# Mutating a minibinder against the molybdopterin synthase sulfur carrier subunit

The starting design was a 79-residue minibinder that laid its first and third helices across the strands of its target, the molybdopterin synthase sulfur carrier subunit from Candidatus Schekmanbacteria. All structures and binding effects described here are computed estimates that experiments would have to confirm.

Target sequence: MKVQVHLFANLVKYAPEGRNPFSVKLKPGACVKDLIRHLGIPPEQGKIILVNGRHSNEDTALSEGDEVVFMTLVEGG

Starting binder: PESQAFLRFLLALENPEERRRAEAALRRHLREARRRGDRPFLREQLSIAEEFRAGFAGMSPEIAAAFQRVIRVARRLLQ

Predicted starting complex, target first:
């Protein structure tokens, strides 16, 4: 399945070949955590996760055509 | 898809004309959500807008103002 990924703030540095947004091909049944690992984003990196415009988390299952957004958390916001 | 209006606003931030258009669309969706009584959607959109506003370092005055307008609208609709 393919998902569209948008990176913001300090996470832009993880965009493959500097492309942002970009598509990622994942195995059926993959979740956001699998996508984070694919991109090389450290799991301890504080981040905001949106799937299709709604707050989500690393355990959220992904589907074909999903739009996923990651942005760095800023403490004290 | 109203839930993606905030993403469209984020993608339009660097072009003033597209930013104004996307902001207007986002504000329209917020008002429509208020009319149908979808307060959970409004609270979520407000939370997202506040989080992204805080996360953008070096935000230009024009972009910061656009975020503030969206935040003020969402807060007012939730009163």
């Amino acid at each position: 399945m393919k998902v569209q990924v948008h990176l913001f703030a300090n996470l832009v540095k993880y965009a493959p070949e500097g492309r942002n947004p970009f598509s990622v091909k994942l195995k059926p049944g993959a979740c956001v955590k699998d996508l984070i690992r694919h991109l090389g984003i450290p799991p301890e990196q504080g981040k905001i996760i949106l799937v299709n415009g709604r707050h989500s988390n690393e355990d959220t299952a992904l589907s074909e055509g999903d739009e996923v957004v990651f942005m760095t958390l800023v403490e004290g916001g | 898809p109203e839930s993606q209006a905030f993403l469209r606003f984020l993608l339009a931030l660097e072009n003033p004309e597209e930013r104004r258009r996307a902001e207007a669309a986002l504000r329209r969706h917020l008002r429509e959500a208020r009319r149908r009584g979808d307060r959970p959607f409004l609270r979520e959109q407000l939370s997202i807008a506040e989080e992204f506003r805080a996360g953008f370092a070096g935000m230009s005055p024009e972009i910061a103002a656009a975020f503030q307008r969206v935040i003020r609208v969402a807060r007012r609709l939730l009163q």

On helix 1, binder L7, L10 and L11 covered a patch formed by target H6, F8, E67 and V69. Binder R8 made a salt bridge with target E67, and binder S3 hydrogen-bonded to the backbone of target N52.

On helix 3, binder I48, F52 and F56 lay over a largely hydrophobic surface around target F8, L50, V69 and M71. Beside them, binder E44 paired with target R54, and both E44 and binder E51 hydrogen-bonded to target H55. Each trial was made on the baseline, meaning the best design up to that point.

## Trial 1: I48V

Binder I48, on helix 3, rested against target L50 and H55, and valine shortened it by one carbon. After this mutation, the predicted affinity was lower. Valine kept both neighbours, but binder F52 shifted off target F8 and onto target I48. The extra carbon probably helped keep the surrounding hydrophobic residues properly seated.

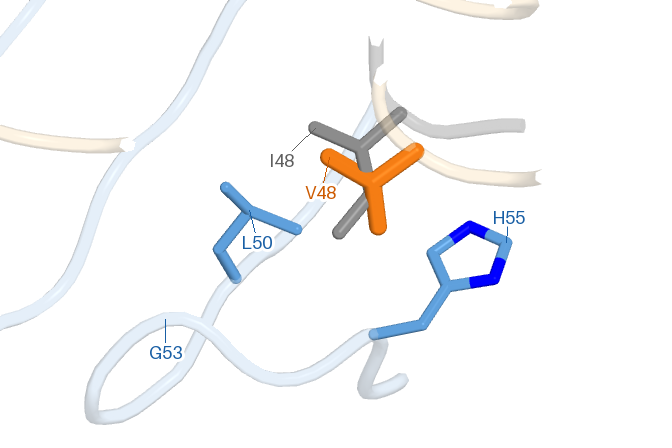
Binder I48V near target L50, G53 and H55, with the old side chain gray, the new one orange and target residues blue. Throughout, dashed lines are the polar contacts of just the one model drawn; the text goes by what most predictions agree on, which may be fewer bonds.

## Trial 2: E51T

Threonine replaced binder E51, which leaned on target I48 from helix 3 and hydrogen-bonded to target H55. Modelled binding went down against the baseline. Threonine still touched target I48 but lost the hydrogen bond. Binder S47 bonded to the histidine instead, apparently without making up the difference.

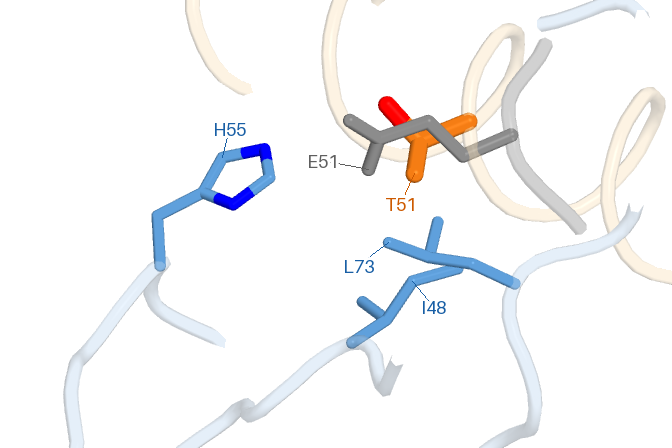
Binder E51T with target I48, H55 and L73.

## Trial 3: E44Y

Binder E44, also on helix 3, formed a salt bridge with target R54 and a hydrogen bond to the backbone of target H55. The result of changing it to tyrosine was much poorer predicted binding. The binder could no longer be placed reliably, plausibly because a bulky neutral ring could not reproduce the carboxylate's hold on this loop.

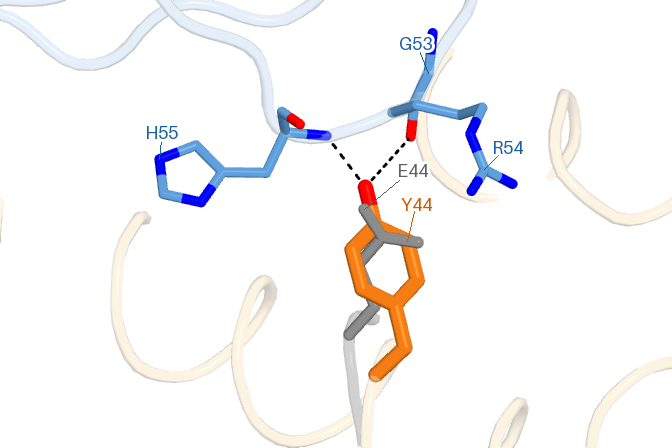
Binder E44Y beside target G53, R54 and H55.

## Trial 4: F52Y

Binder F52 sat at the heart of the interface, among target F8, L50, V69 and M71, and tyrosine added a hydroxyl to its ring. Computed binding deteriorated sharply, and no dependable arrangement of the complex emerged. The likely difficulty was burying a polar group in a snug, nonpolar site.

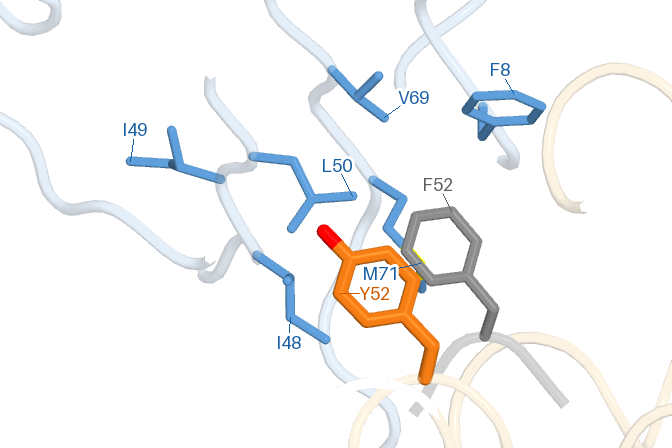
Binder F52Y among target F8, I48, L50, V69 and M71.

## Trial 5: L11R

On helix 1, binder L11 lay against target H6 and was changed to arginine. With L11R, the predicted affinity was higher, and this design became the baseline. The arginine formed a salt bridge with target E67, while binder L7 moved from target H6 toward N52 and G53. A long cationic side chain seemed to suit this polar edge of the sheet, even though binder S3 lost its hydrogen bond and binder F52 lost touch with target V69.

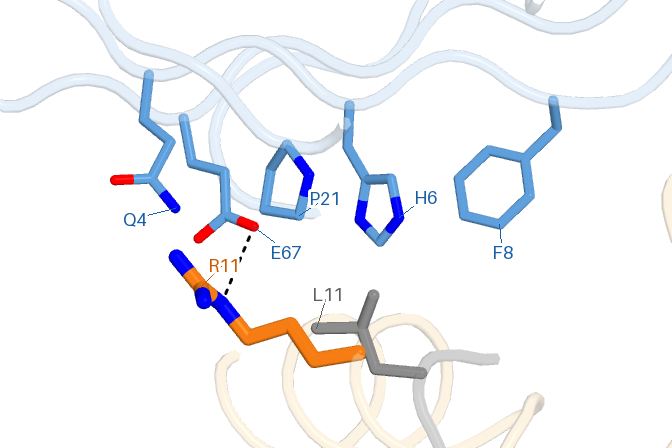
Binder L11R with target Q4, H6, F8 and E67.

## Trial 6: E51K

Lysine reversed the charge of binder E51, the neighbour of target I48 and hydrogen-bond partner of target H55. Predicted binding fell relative to the baseline. Lysine touched both residues but made no hydrogen bond to the histidine. That loss may have mattered in this background, although binder S3 regained its bond to target N52.

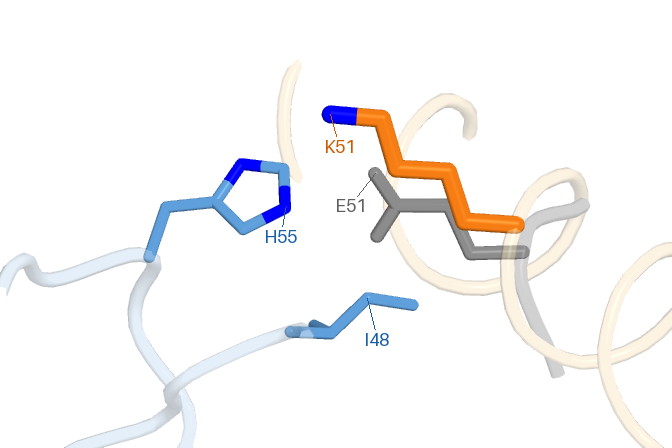
Binder E51K beside target I48 and H55.

## Trial 7: L13F

Binder L13, on helix 1, only grazed target F8 and was enlarged to phenylalanine. The predicted outcome was far poorer binding. With no trustworthy model of the complex, contacts could not explain it, though the ring may have crowded the interface or the binder's own helices.

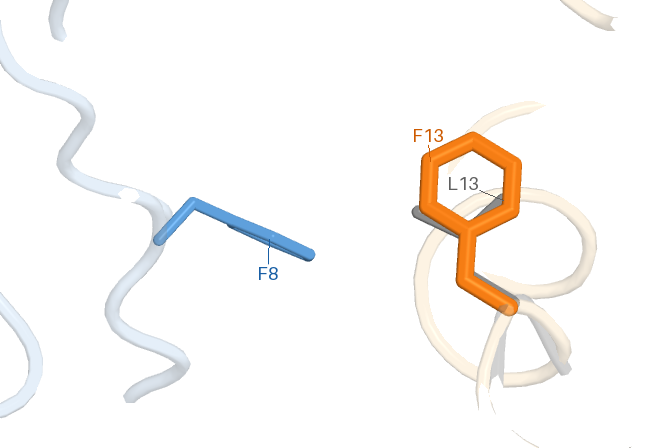
Binder L13F near target F8.

## Trial 8: L7F

Phenylalanine next replaced binder L7, which in the baseline was tucked against target N52, G53 and E67. Modelled binding worsened greatly. The ring lay across target Q4, H6, E67 and V69, and the salt bridge from binder R11 to target E67 disappeared. The larger side chain probably took up room that the arginine needed.

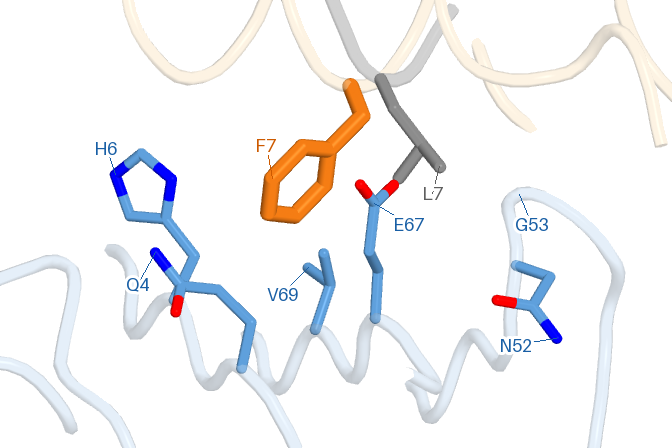
Binder L7F with target Q4, H6, N52, G53, E67 and V69.

## Trial 9: F56Y

Binder F56, toward the end of helix 3, contacted target F8. After its mutation to tyrosine, the computed affinity was higher, so F56Y joined L11R in the baseline.

The ring stayed on target F8, and the tyrosine also reached target A9 and hydrogen-bonded to its backbone. Binder L13 settled onto target F8, although binder F41 and Q45 let go of target R54 and G53, respectively. The contrast with F52Y suggested that an added hydroxyl paid off where a polar partner lay within reach.

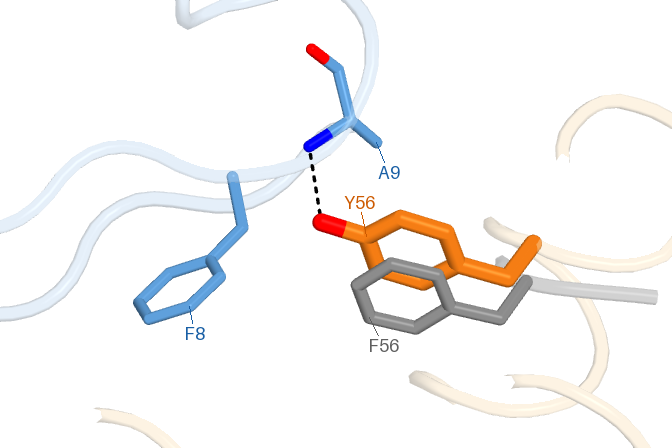
Binder F56Y beside target F8 and A9.

## Trial 10: P1N

Binder P1, in the N-terminal loop, had no lasting contact with the target and was changed to asparagine. Predicted binding dropped far below the baseline. Asparagine stayed clear of the target too, yet binder Y56 lost its hydrogen bond, binder M59 left target A9, and binder L13 left target F8. Local contacts did not explain these distant changes.

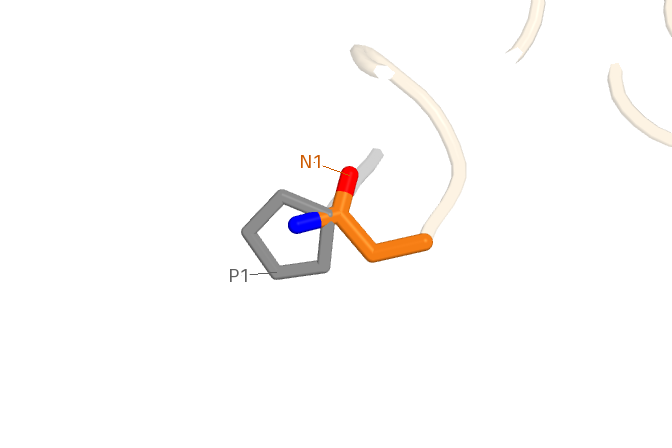
Binder P1N, with no target residue close enough to be drawn.

## Trial 11: R11P and F41L

Proline replaced binder R11, which now touched target H6 as well as pairing with target E67. Leucine simultaneously replaced binder F41, a helix 3 residue then without a persistent target contact. The net result was much weaker predicted binding, with no reliable placement of the binder. Proline would remove the salt bridge and probably distort helix 1, but neither mutation was tested alone.

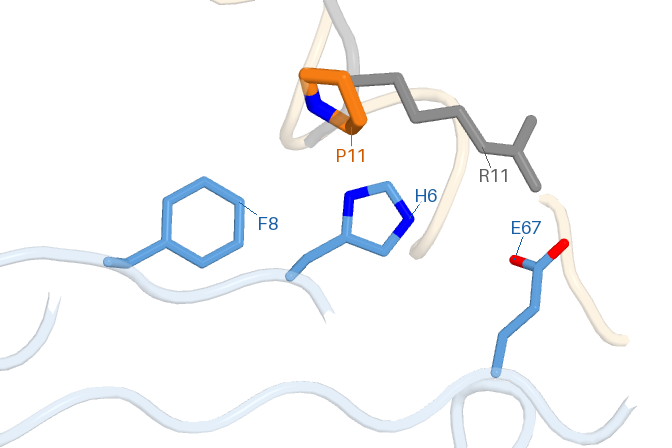
Binder R11P with target H6, F8 and E67.

## Trial 12: E44A

Binder E44, still holding target R54 and the backbone of target H55, was trimmed to alanine. Computed binding deteriorated steeply versus the baseline. Alanine merely brushed H55, and both the hydrogen bond from binder Y56 and the contact from binder M59 to target A9 vanished. Since small and large replacements had both fared badly, the carboxylate itself was probably what mattered.

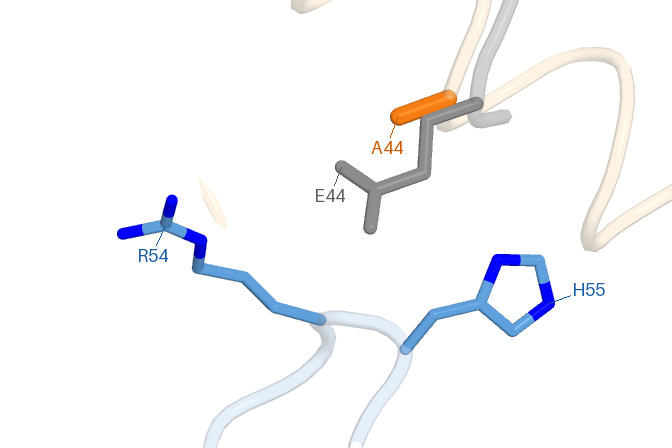
Binder E44A beside target R54 and H55.

## Trial 13: E51M

Methionine put a long, uncharged side chain in place of binder E51, next to target I48 and H55. After E51M, the expected affinity was lower. Methionine retained only the contact with target I48, suggesting that nonpolar packing there did not compensate for leaving the histidine.

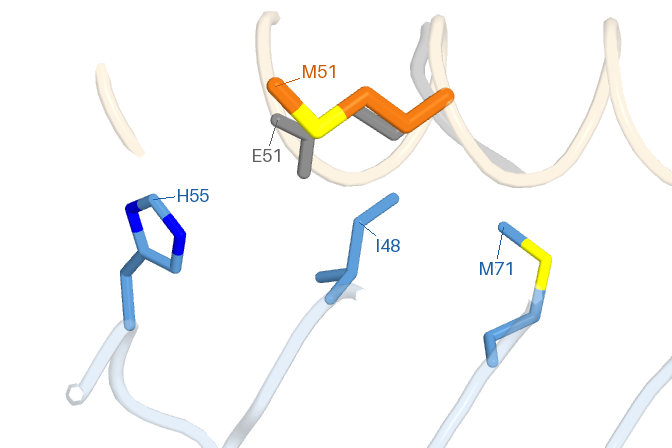
Binder E51M with target I48, H55 and M71.

## Trial 14: S3G and A5P

Near the start of helix 1, binder S3, which touched target G53, became glycine, and binder A5, which had no regular target partner, became proline. Predicted binding went up, and both mutations entered the baseline.

Glycine only skimmed target N52, G53 and R54, and proline made no consistent contact. On helix 3, however, binder F41 returned to target R54, binder Q45 recovered its hydrogen bond to the backbone of target G53, and binder E44 pressed against target H55. The pair may have let this loop settle closer to helix 3, but their contributions could not be separated.

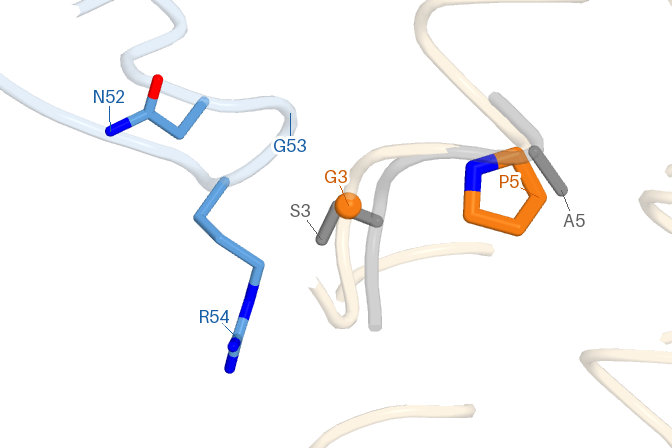
Binder S3G and A5P with target N52, G53 and R54.

## Trial 15: E51K

Lysine was tried again at binder E51, which still touched target I48 and bonded to target H55, now with F56Y, S3G and A5P present. Predicted binding was essentially unaffected, and the baseline kept its glutamate. This time lysine lay against target I48 and L73. The latter contact may have offset the lost hydrogen bond, so the cost of this mutation appeared to depend on the rest of the binder.

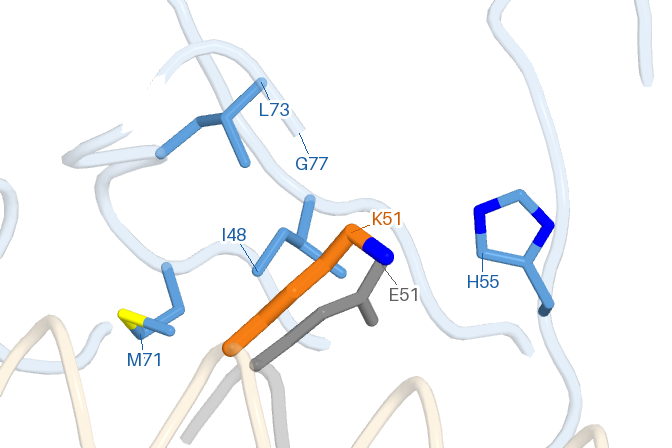
Binder E51K among target I48, H55, M71 and L73.

## Trial 16: I48H

Histidine replaced binder I48, by now nestled among target L50, R54 and H55. Modelled binding declined severely, and the binder had no well-defined position on the target. A flat, polar ring was presumably a poor match for a site that had preferred isoleucine even to valine.

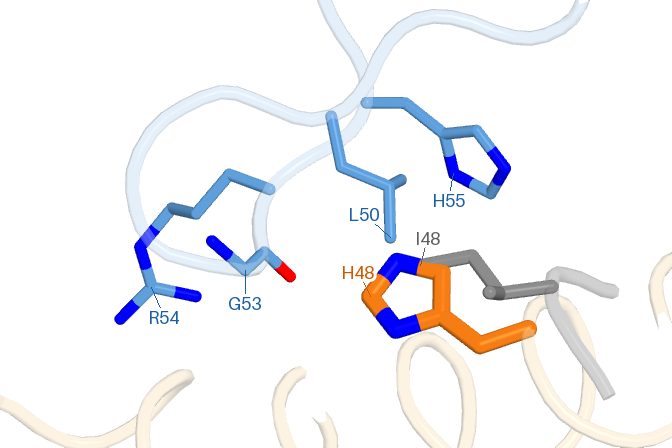
Binder I48H with target L50, G53, R54 and H55.

## The final design

The best design came from trial 14 and carried S3G, A5P, L11R and F56Y. Its predicted binding was far better than that of the starting design, and its interface was modelled with confidence.

Final binder: PEGQPFLRFLRALENPEERRRAEAALRRHLREARRRGDRPFLREQLSIAEEFRAGYAGMSPEIAAAFQRVIRVARRLLQ

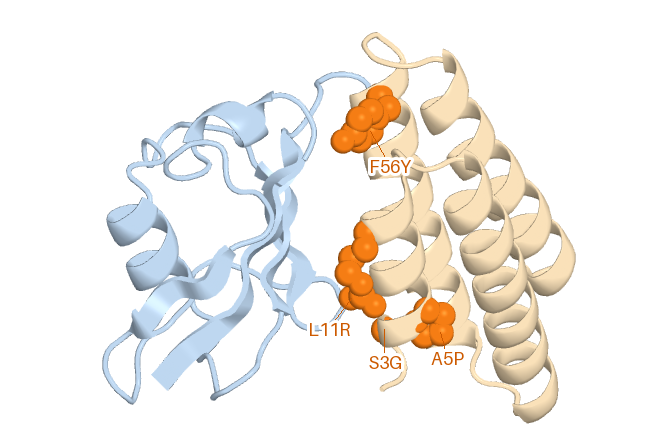
The whole final complex, with the target pale blue, the binder pale orange and the side chains that differ from the start as orange spheres.

## What this target wants from a binder

The predictions favored a closely fitted hydrophobic centre, with binder L10, I48 and F52 covering target F8, L50, V69 and M71. Around it they favored polar groups with specific partners: glutamate at binder position 44 for target R54 and the H55 backbone, arginine at 11 for target E67, and tyrosine at 56 for target F8 and the A9 backbone. Glutamate at binder position 51, bonded to target H55, was never bettered, though lysine matched it in the final background. Glycine at binder position 3 and proline at 5 were favored as a pair.

The predictions argued against polar rings at binder positions 48 and 52, shortening binder I48, enlarging binder L7 or L13 to phenylalanine, and giving up binder E44. They also disfavored R11P combined with F41L, as well as P1N, a reminder that a residue outside the interface was not necessarily free to change.